# Minibinder mutants against a UBP-type domain-containing protein

Target, a UBP-type domain-containing protein: MIRAPRILPTDPAILLMEGGPATIQPQHSHRPGMYDDPGAITQGTSQIEVIDLNVPPSGSGCVDCEATNKWWFHLRRCAKCGHIGCCDSSPSQHASKHVMSTGHPVVRSFEPGEDWFFDYRTEETFLGPPLQPPLHHPVSQPVPGPKGRVPRDWEAHLHL

Starting minibinder: MSKEERIIELIEKLLKKEQANPEKDKDMKELVKVMKEYKKENPEAFAKFIEKQIALLDKLEPSKQVKYIKIYAREVLKQ

Co-folded model of the target and the binder:
């Protein structure tokens, strides 16, 4: 009966996903792995240094695309300073450029229905703490965006 | 394993994931790589195969994984 969360509150019901090899519990994703990594490999960099729970996102769209008349596919939120930038499939790749220029290594998806974080240092996706709302761009906002700037052949301009 | 079998295997693996960063997912990157290789070797066979896969994906419940797989498959097909 118990389902875990991992690091989330102990929820007896959710976790389960039974079945499958090892009973696919929802990927014990939960935090246990975060603290049980062997060897303290992640010891020097706490999430507090790279995630700031109090900073809101910079806006609803890619701030750099808006400043330069560009368009975006999906949006990422810098977990340290709230910068909203376009994803790595987007023509301009502003989120990863922000990572390179500032050294802030962690982004969260800013897309509705997604709650994953990504660490550019480890190239791992993980579940992190709740950030300051809003957690995603408005659901009415077009993807790709912004309205009126996306070319008809936008798929041909994505980075694969 | 044939490239078609590998592509199907990767699609099935991706569809089972609950959270995804498709741009950085190693299985998504491998899928695109194998699709490009198959197209280079056999463009006509690849086109027939991938149109069939897209049609099967159109029958599934919408999800981020289905959407990304179709977008990338269409883009490789058009290149």
């Amino acid at each position: 009966m118990i389902r875990a969360p991992r690091i989330l509150p102990t929820d007896p019901a959710i976790l389960l996903m039974e079945g499958g090899p090892a009973t696919i519990q929802p990927q014990h994703s939960h935090r246990p792995g975060m603290y049980d990594d062997p060897g303290a490999i992640t010891q020097g960099t706490s999430q507090i240094e790279v995630i700031d729970l109090n900073v809101p996102p910079s806006g609803s769209g890619c701030v750099d695309c808006e400043a330069t008349n560009k368009w975006w596919f999906h949006l990422r939120r810098c977990a340290k300073c709230g910068h909203i930038g376009c994803c790595d499939s987007s023509p301009s790749q502003h989120a990863s450029k922000h990572v390179m220029s500032t050294g802030h290594p962690v982004v969260r998806s800013f897309e509705p229905g997604e709650d994953w974080f990504f660490d550019y240092r480890t190239e791992e996706t993980f579940l992190g703490p709740p950030l300051q709302p809003p957690l995603h761009h408005p659901v009415s906002q077009p993807v790709p965006g912004p309205k009126g700037r996306v070319p008809r052949d936008w798929e041909a301009h994505l980075h694969l | 394993m044939s490239k078609e079998e590998r592509i199907i295997e990767l699609i099935e693996k991706l569809l089972k994931k609950e959270q995804a960063n498709p741009e950085k997912d190693k299985d998504m990157k491998e899928l695109v790589k194998v699709m490009k290789e198959y197209k280079k070797e056999n463009p006509e066979a690849f086109a027939k195969f991938i149109e069939k896969q897209i049609a099967l994906l159109d029958k599934l419940e919408p999800s981020k994984q289905v959407k990304y797989i179709k977008i990338y498959a269409r883009e490789v097909l058009k290149q």

All structures and outcomes here were computed, so each verdict reflects a predicted interface and not a measured affinity.

## Helix 4 and the binder's contact loop

The first mutant carried I71→N in binder helix 4, where the isoleucine had rested against target F73. Predicted binding was reduced relative to the starting design. The mutant could not be placed reliably on the target, but a small polar amide is probably a poor substitute for a hydrocarbon side chain beside an aromatic ring.

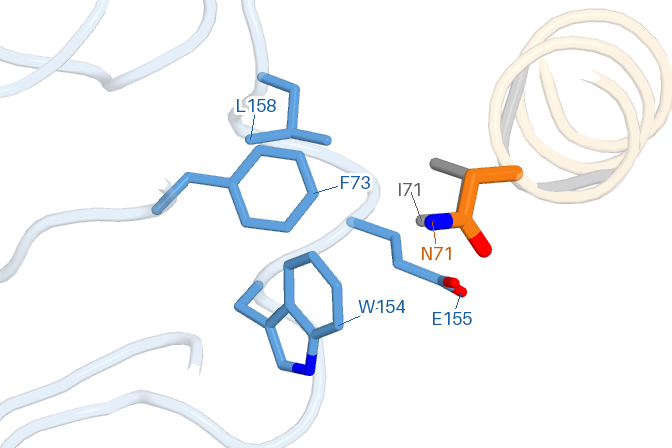
I71→N overlaid on the earlier pose near target F73, W154, E155 and L158, with the old side chain gray, the new one orange and target residues blue. In every panel, a dashed line is a polar contact in that particular model; some don't hold up in repeat predictions, and the text doesn't count them.

In the binder's contact loop, K24→H replaced a lysine that formed a salt bridge with target D88 and lay against F118. This improved predicted binding, and the mutant became the working design. The histidine hydrogen-bonded to D88 and kept the F118 contact, while a shift in pose let binder N21 hydrogen-bond to target T125. A compact polar ring seemed well suited to a site offering both an acid and an aromatic surface.

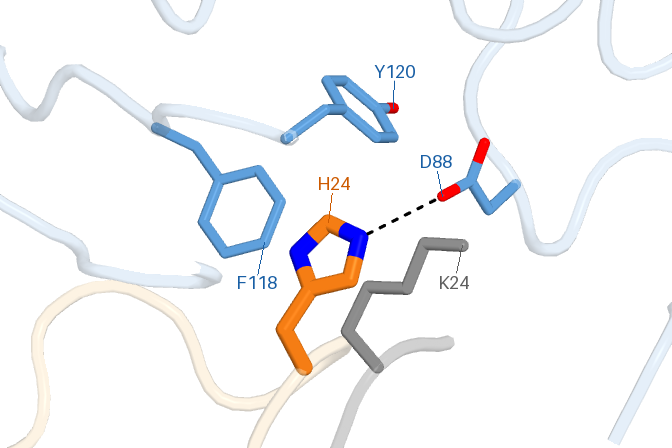
K24→H with target D88, F118 and Y120.

Q19→M altered a loop residue that had touched target D115 and W116 at the start but had no consistent partner in the working design. Predicted binding was essentially unchanged, and the glutamine was retained. Methionine found no lasting contact either, which may explain the neutral result despite some rearrangement elsewhere.

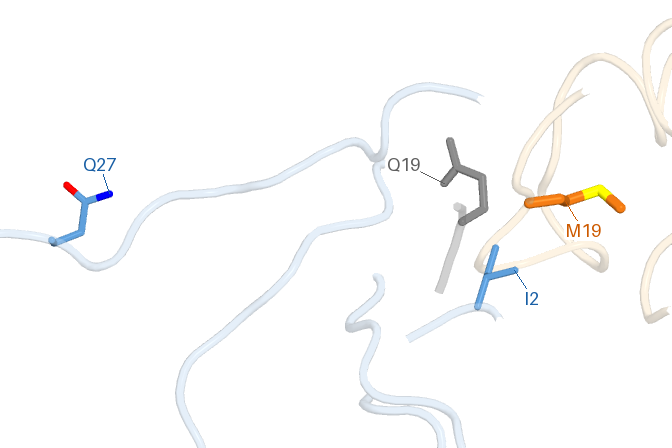
Q19→M with target I2 and Q27.

K67→E reversed a charge on helix 4, at a lysine that only grazed target H74. Predicted binding improved, so the mutation joined H24 in the working design. The glutamate had no regular partner, but the pose moved: binder K64 gained a hydrogen bond to the backbone of target P112, and binder Y68 gained one to target E114, while some packing was lost. The benefit was probably indirect, arising from how the helix sat.

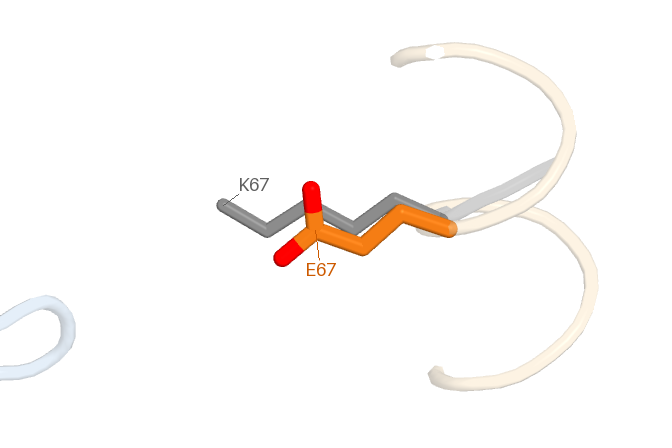
K67→E, with the old binder overlaid on the new pose and no target residue near enough to draw.

Further along helix 4, V76→W put a much larger side chain where valine had lightly brushed target L160. Predicted binding was greatly reduced. No dependable model of the complex emerged, so crowding of the target or of the binder's own helices by the indole is only a possible explanation.

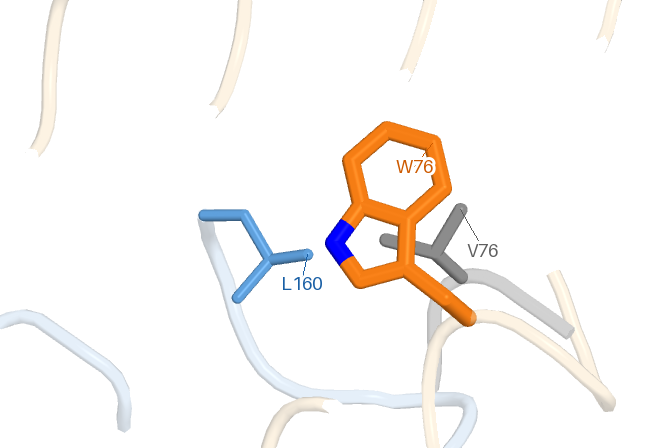
V76→W overlaid on the earlier pose beside target L160.

## Helix 1 and the adjoining loop

E9→W changed a helix 1 glutamate that made no persistent contact with the target. The mutant showed reduced predicted binding. Tryptophan also stayed unengaged, yet the pose shifted and the hydrogen bonds from binder K64 and Y68 to target P112 and E114 disappeared. Contacts at position 9 did not explain this effect.

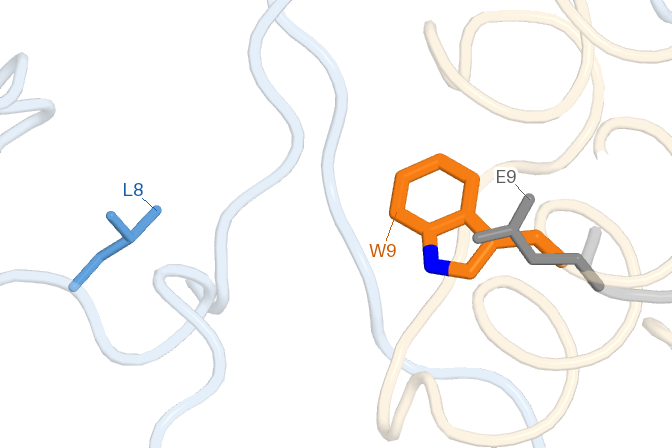
E9→W with target L8.

H24→V exchanged the loop histidine, which hydrogen-bonded to target D88 and touched F118, for a small branched hydrophobe. Predicted binding was reduced. Valine nestled against target W116 and F118 but could not bond to D88, and binder N21 lost its hydrogen bond to target T125. The nonpolar contact apparently did not make up for the polar ones.

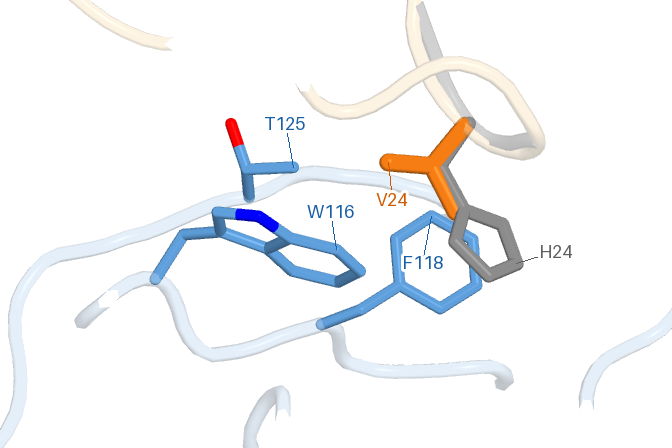
H24→V with target W116, F118 and T125, the old binder overlaid on the new pose.

E18→D shortened a loop side chain that had only marginal contact with target Q25. Although the charge was preserved, predicted binding was sharply reduced. The mutant had no trustworthy pose, and the glutamate's slight contact did not account for so large a loss.

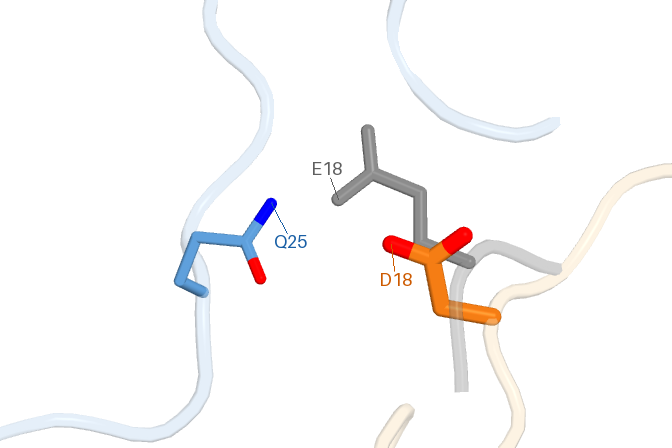
E18→D overlaid on the earlier pose near target Q25.

With H24→L, a longer aliphatic side chain took the histidine's place beside target D88 and F118. This reduced predicted binding, and H24 stayed. Leucine lay against target F118 and Y120, and binder Q19 picked up hydrogen bonds to the target backbone, but those to target D88, T125 and P112 were lost, as was the one from binder Y68 to target E114. As with valine, the likely shortcoming was the lack of a donor for D88.

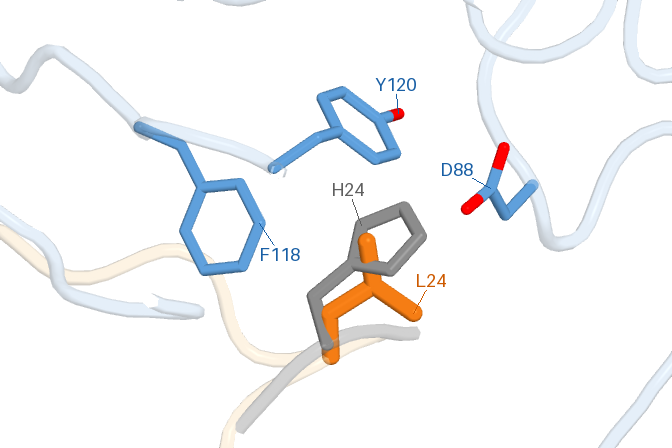
H24→L with target D88, F118 and Y120, the old binder overlaid on the new pose.

## Helix 4 against target F73 and the target's C-terminal segment

I71→K introduced a positive charge where isoleucine contacted the rings of target F73 and W154. A large reduction in predicted binding followed. There was no reliable pose to inspect, but the cost of burying a charge in this aromatic patch could explain why lysine fared so poorly.

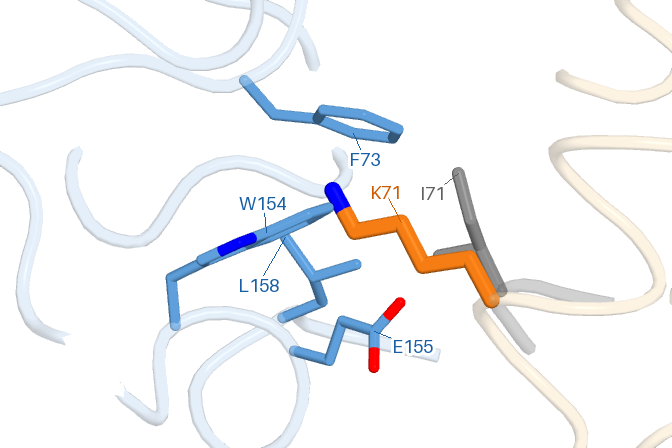
I71→K overlaid on the earlier pose among target F73, W154, E155 and L158.

One helical turn away, E75→A trimmed a glutamate that pressed against target E155, A156, L158 and L160. Predicted binding was greatly improved, and A75 entered the working design alongside H24 and E67. Alanine still touched E155 and L160, and in the adjusted pose binder K36, K64 and K78 gained contacts with target L160, G113 and A156, respectively. Removing an acid from beside target E155 plausibly relieved repulsion, while a methyl group suited the nearby leucine.

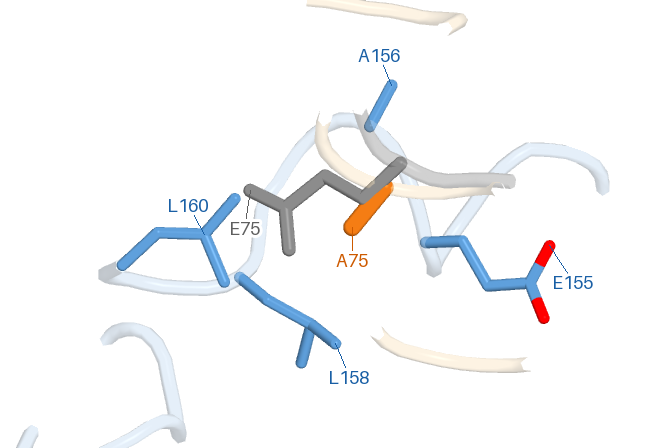
E75→A with target E155, A156, L158 and L160.

Y72→G removed a helix 4 tyrosine that hydrogen-bonded to target S89 and leaned on L160. Predicted binding was reduced. Glycine scarcely reached L160, and binder Q79 lost its packing there along with a hydrogen bond to the backbone of target E155. The tyrosine probably helped by spanning two parts of the site, and glycine may also have loosened the helix.

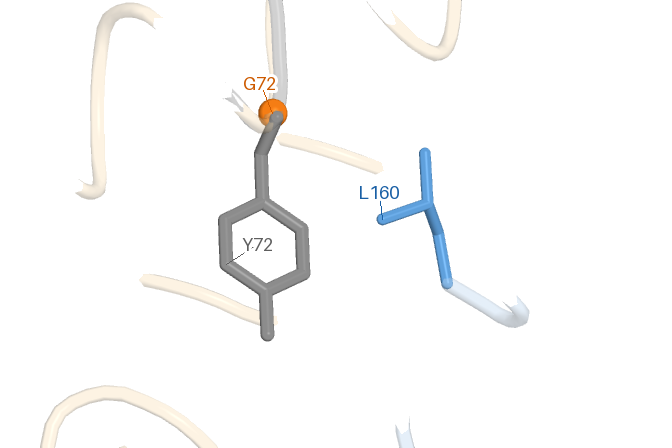
Y72→G with target L160, the old binder overlaid on the new pose.

I71→M placed a flexible, unbranched hydrophobe at the position facing target F73 and W154. The result was reduced predicted binding. Methionine kept the F73 contact but touched target L158 in place of W154. Together with the asparagine and lysine mutants, this suggested that isoleucine's shape mattered as well as its nonpolar character.

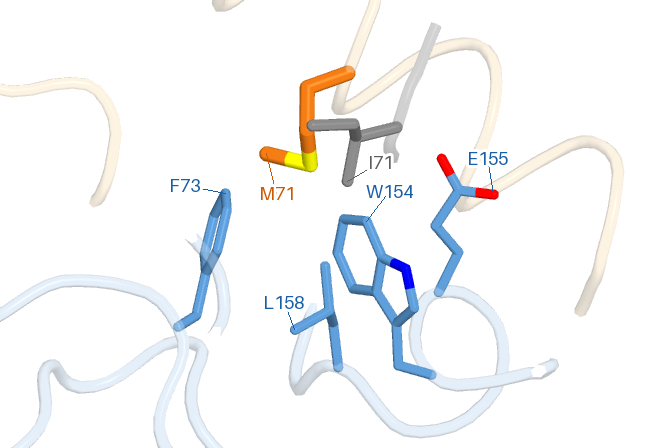
I71→M with target F73, W154, E155 and L158.

## Around target D88, E155 and R76

H24→F substituted a nonpolar ring for the histidine, which by now touched target Y120 as well as F118 and still hydrogen-bonded to D88. Predicted binding was strongly reduced. Phenylalanine held no stable target contact, and in the altered pose binder E23 lost its salt bridge to target R76. A ring alone was evidently insufficient: this one offered D88 no donor and may have been too bulky to settle as valine and leucine had.

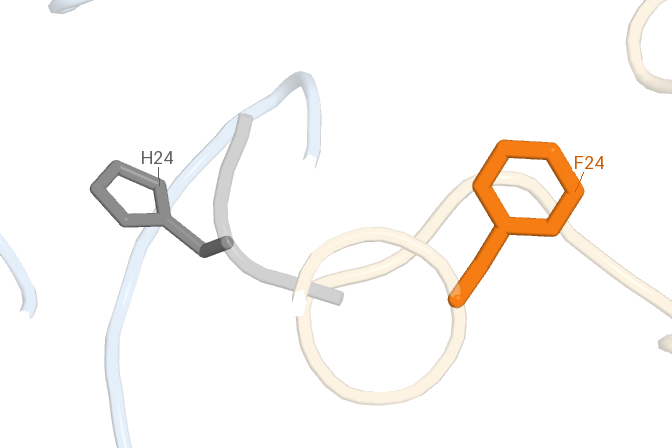
H24→F, with the old binder overlaid on the new pose and no target residue within drawing range.

On helix 4, R74→G took away an arginine that lay along target E155 and formed a salt bridge with it. The mutation greatly reduced predicted binding. The complex could not be modelled with confidence, though both the missing charge pair and glycine's low helix propensity are likely causes.

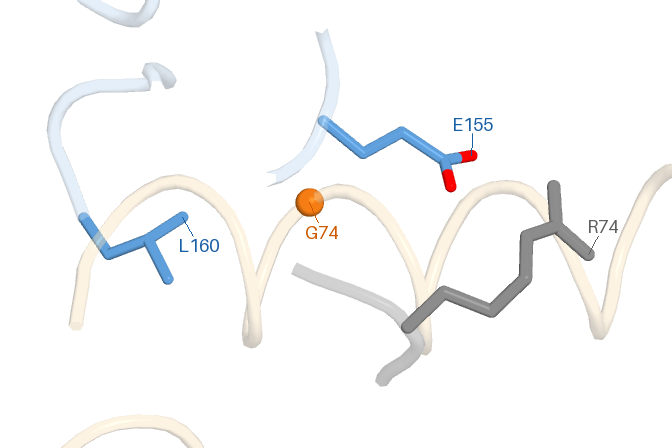
R74→G overlaid on the earlier pose near target E155 and L160.

E23→D shortened a loop acid that paired with target R76, touched C87 and D88, and hydrogen-bonded to the S89 side chain and the backbone of D88 and S89. Predicted binding was about unchanged, and the working design kept E23. Aspartate reproduced all of these contacts, although binder A20 and N21 traded hydrogen bonds for packing. The pocket appeared to accept a carboxylate at either length.

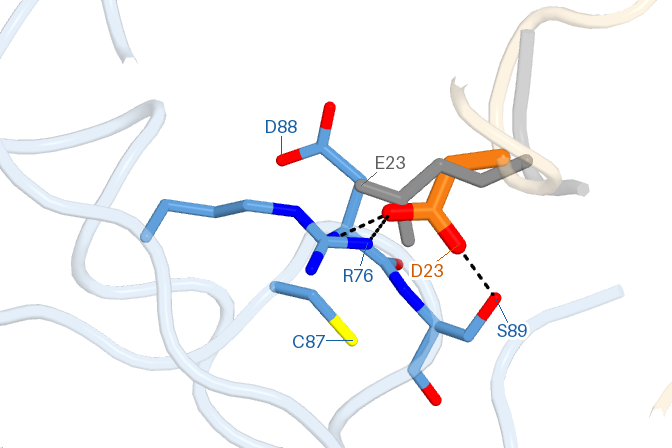
E23→D with target R76, C87, D88 and S89, the old binder overlaid on the new pose.

## The whole interface

The best design combined K24→H, K67→E and E75→A, and its predicted binding was greatly improved over the start.

Final sequence: MSKEERIIELIEKLLKKEQANPEHDKDMKELVKVMKEYKKENPEAFAKFIEKQIALLDKLEPSKQVEYIKIYARAVLKQ

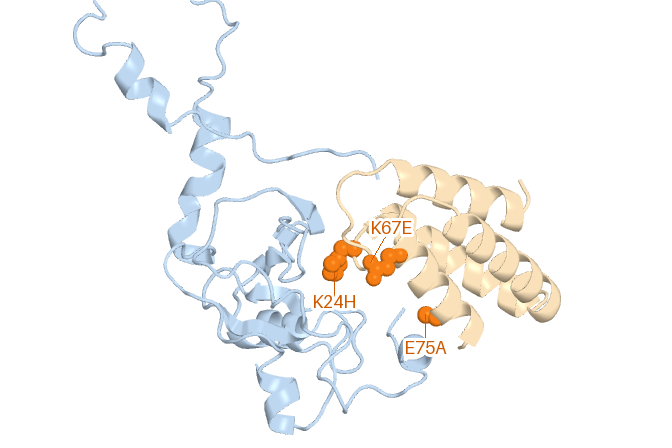
The final complex, with the target pale blue, the binder pale orange and the side chains that differ from the start as orange spheres.

The predictions favored a binder that held this target with both a loop and a helix. In the loop, they favored an acid at position 23 for target R76 and the D88–S89 backbone. At position 24 they preferred histidine, which could hydrogen-bond to target D88 while resting on F118 and Y120. Every purely nonpolar replacement tried there did worse.

On helix 4, the predictions favored isoleucine at 71 for target F73 and W154, tyrosine at 72 for target S89 and L160, arginine at 74 for target E155, and a small, uncharged alanine at 75. Binder K64 and K78 also paired with target acids, although neither was varied. Glutamate was preferred to lysine at 67 without a direct contact.

The predictions argued against polar residues at 71, glutamate at 75, tryptophan at 76, and glycine at 72 or 74. They also favored keeping binder E9 and E18, a reminder that a residue with little or no target contact is not necessarily free to change.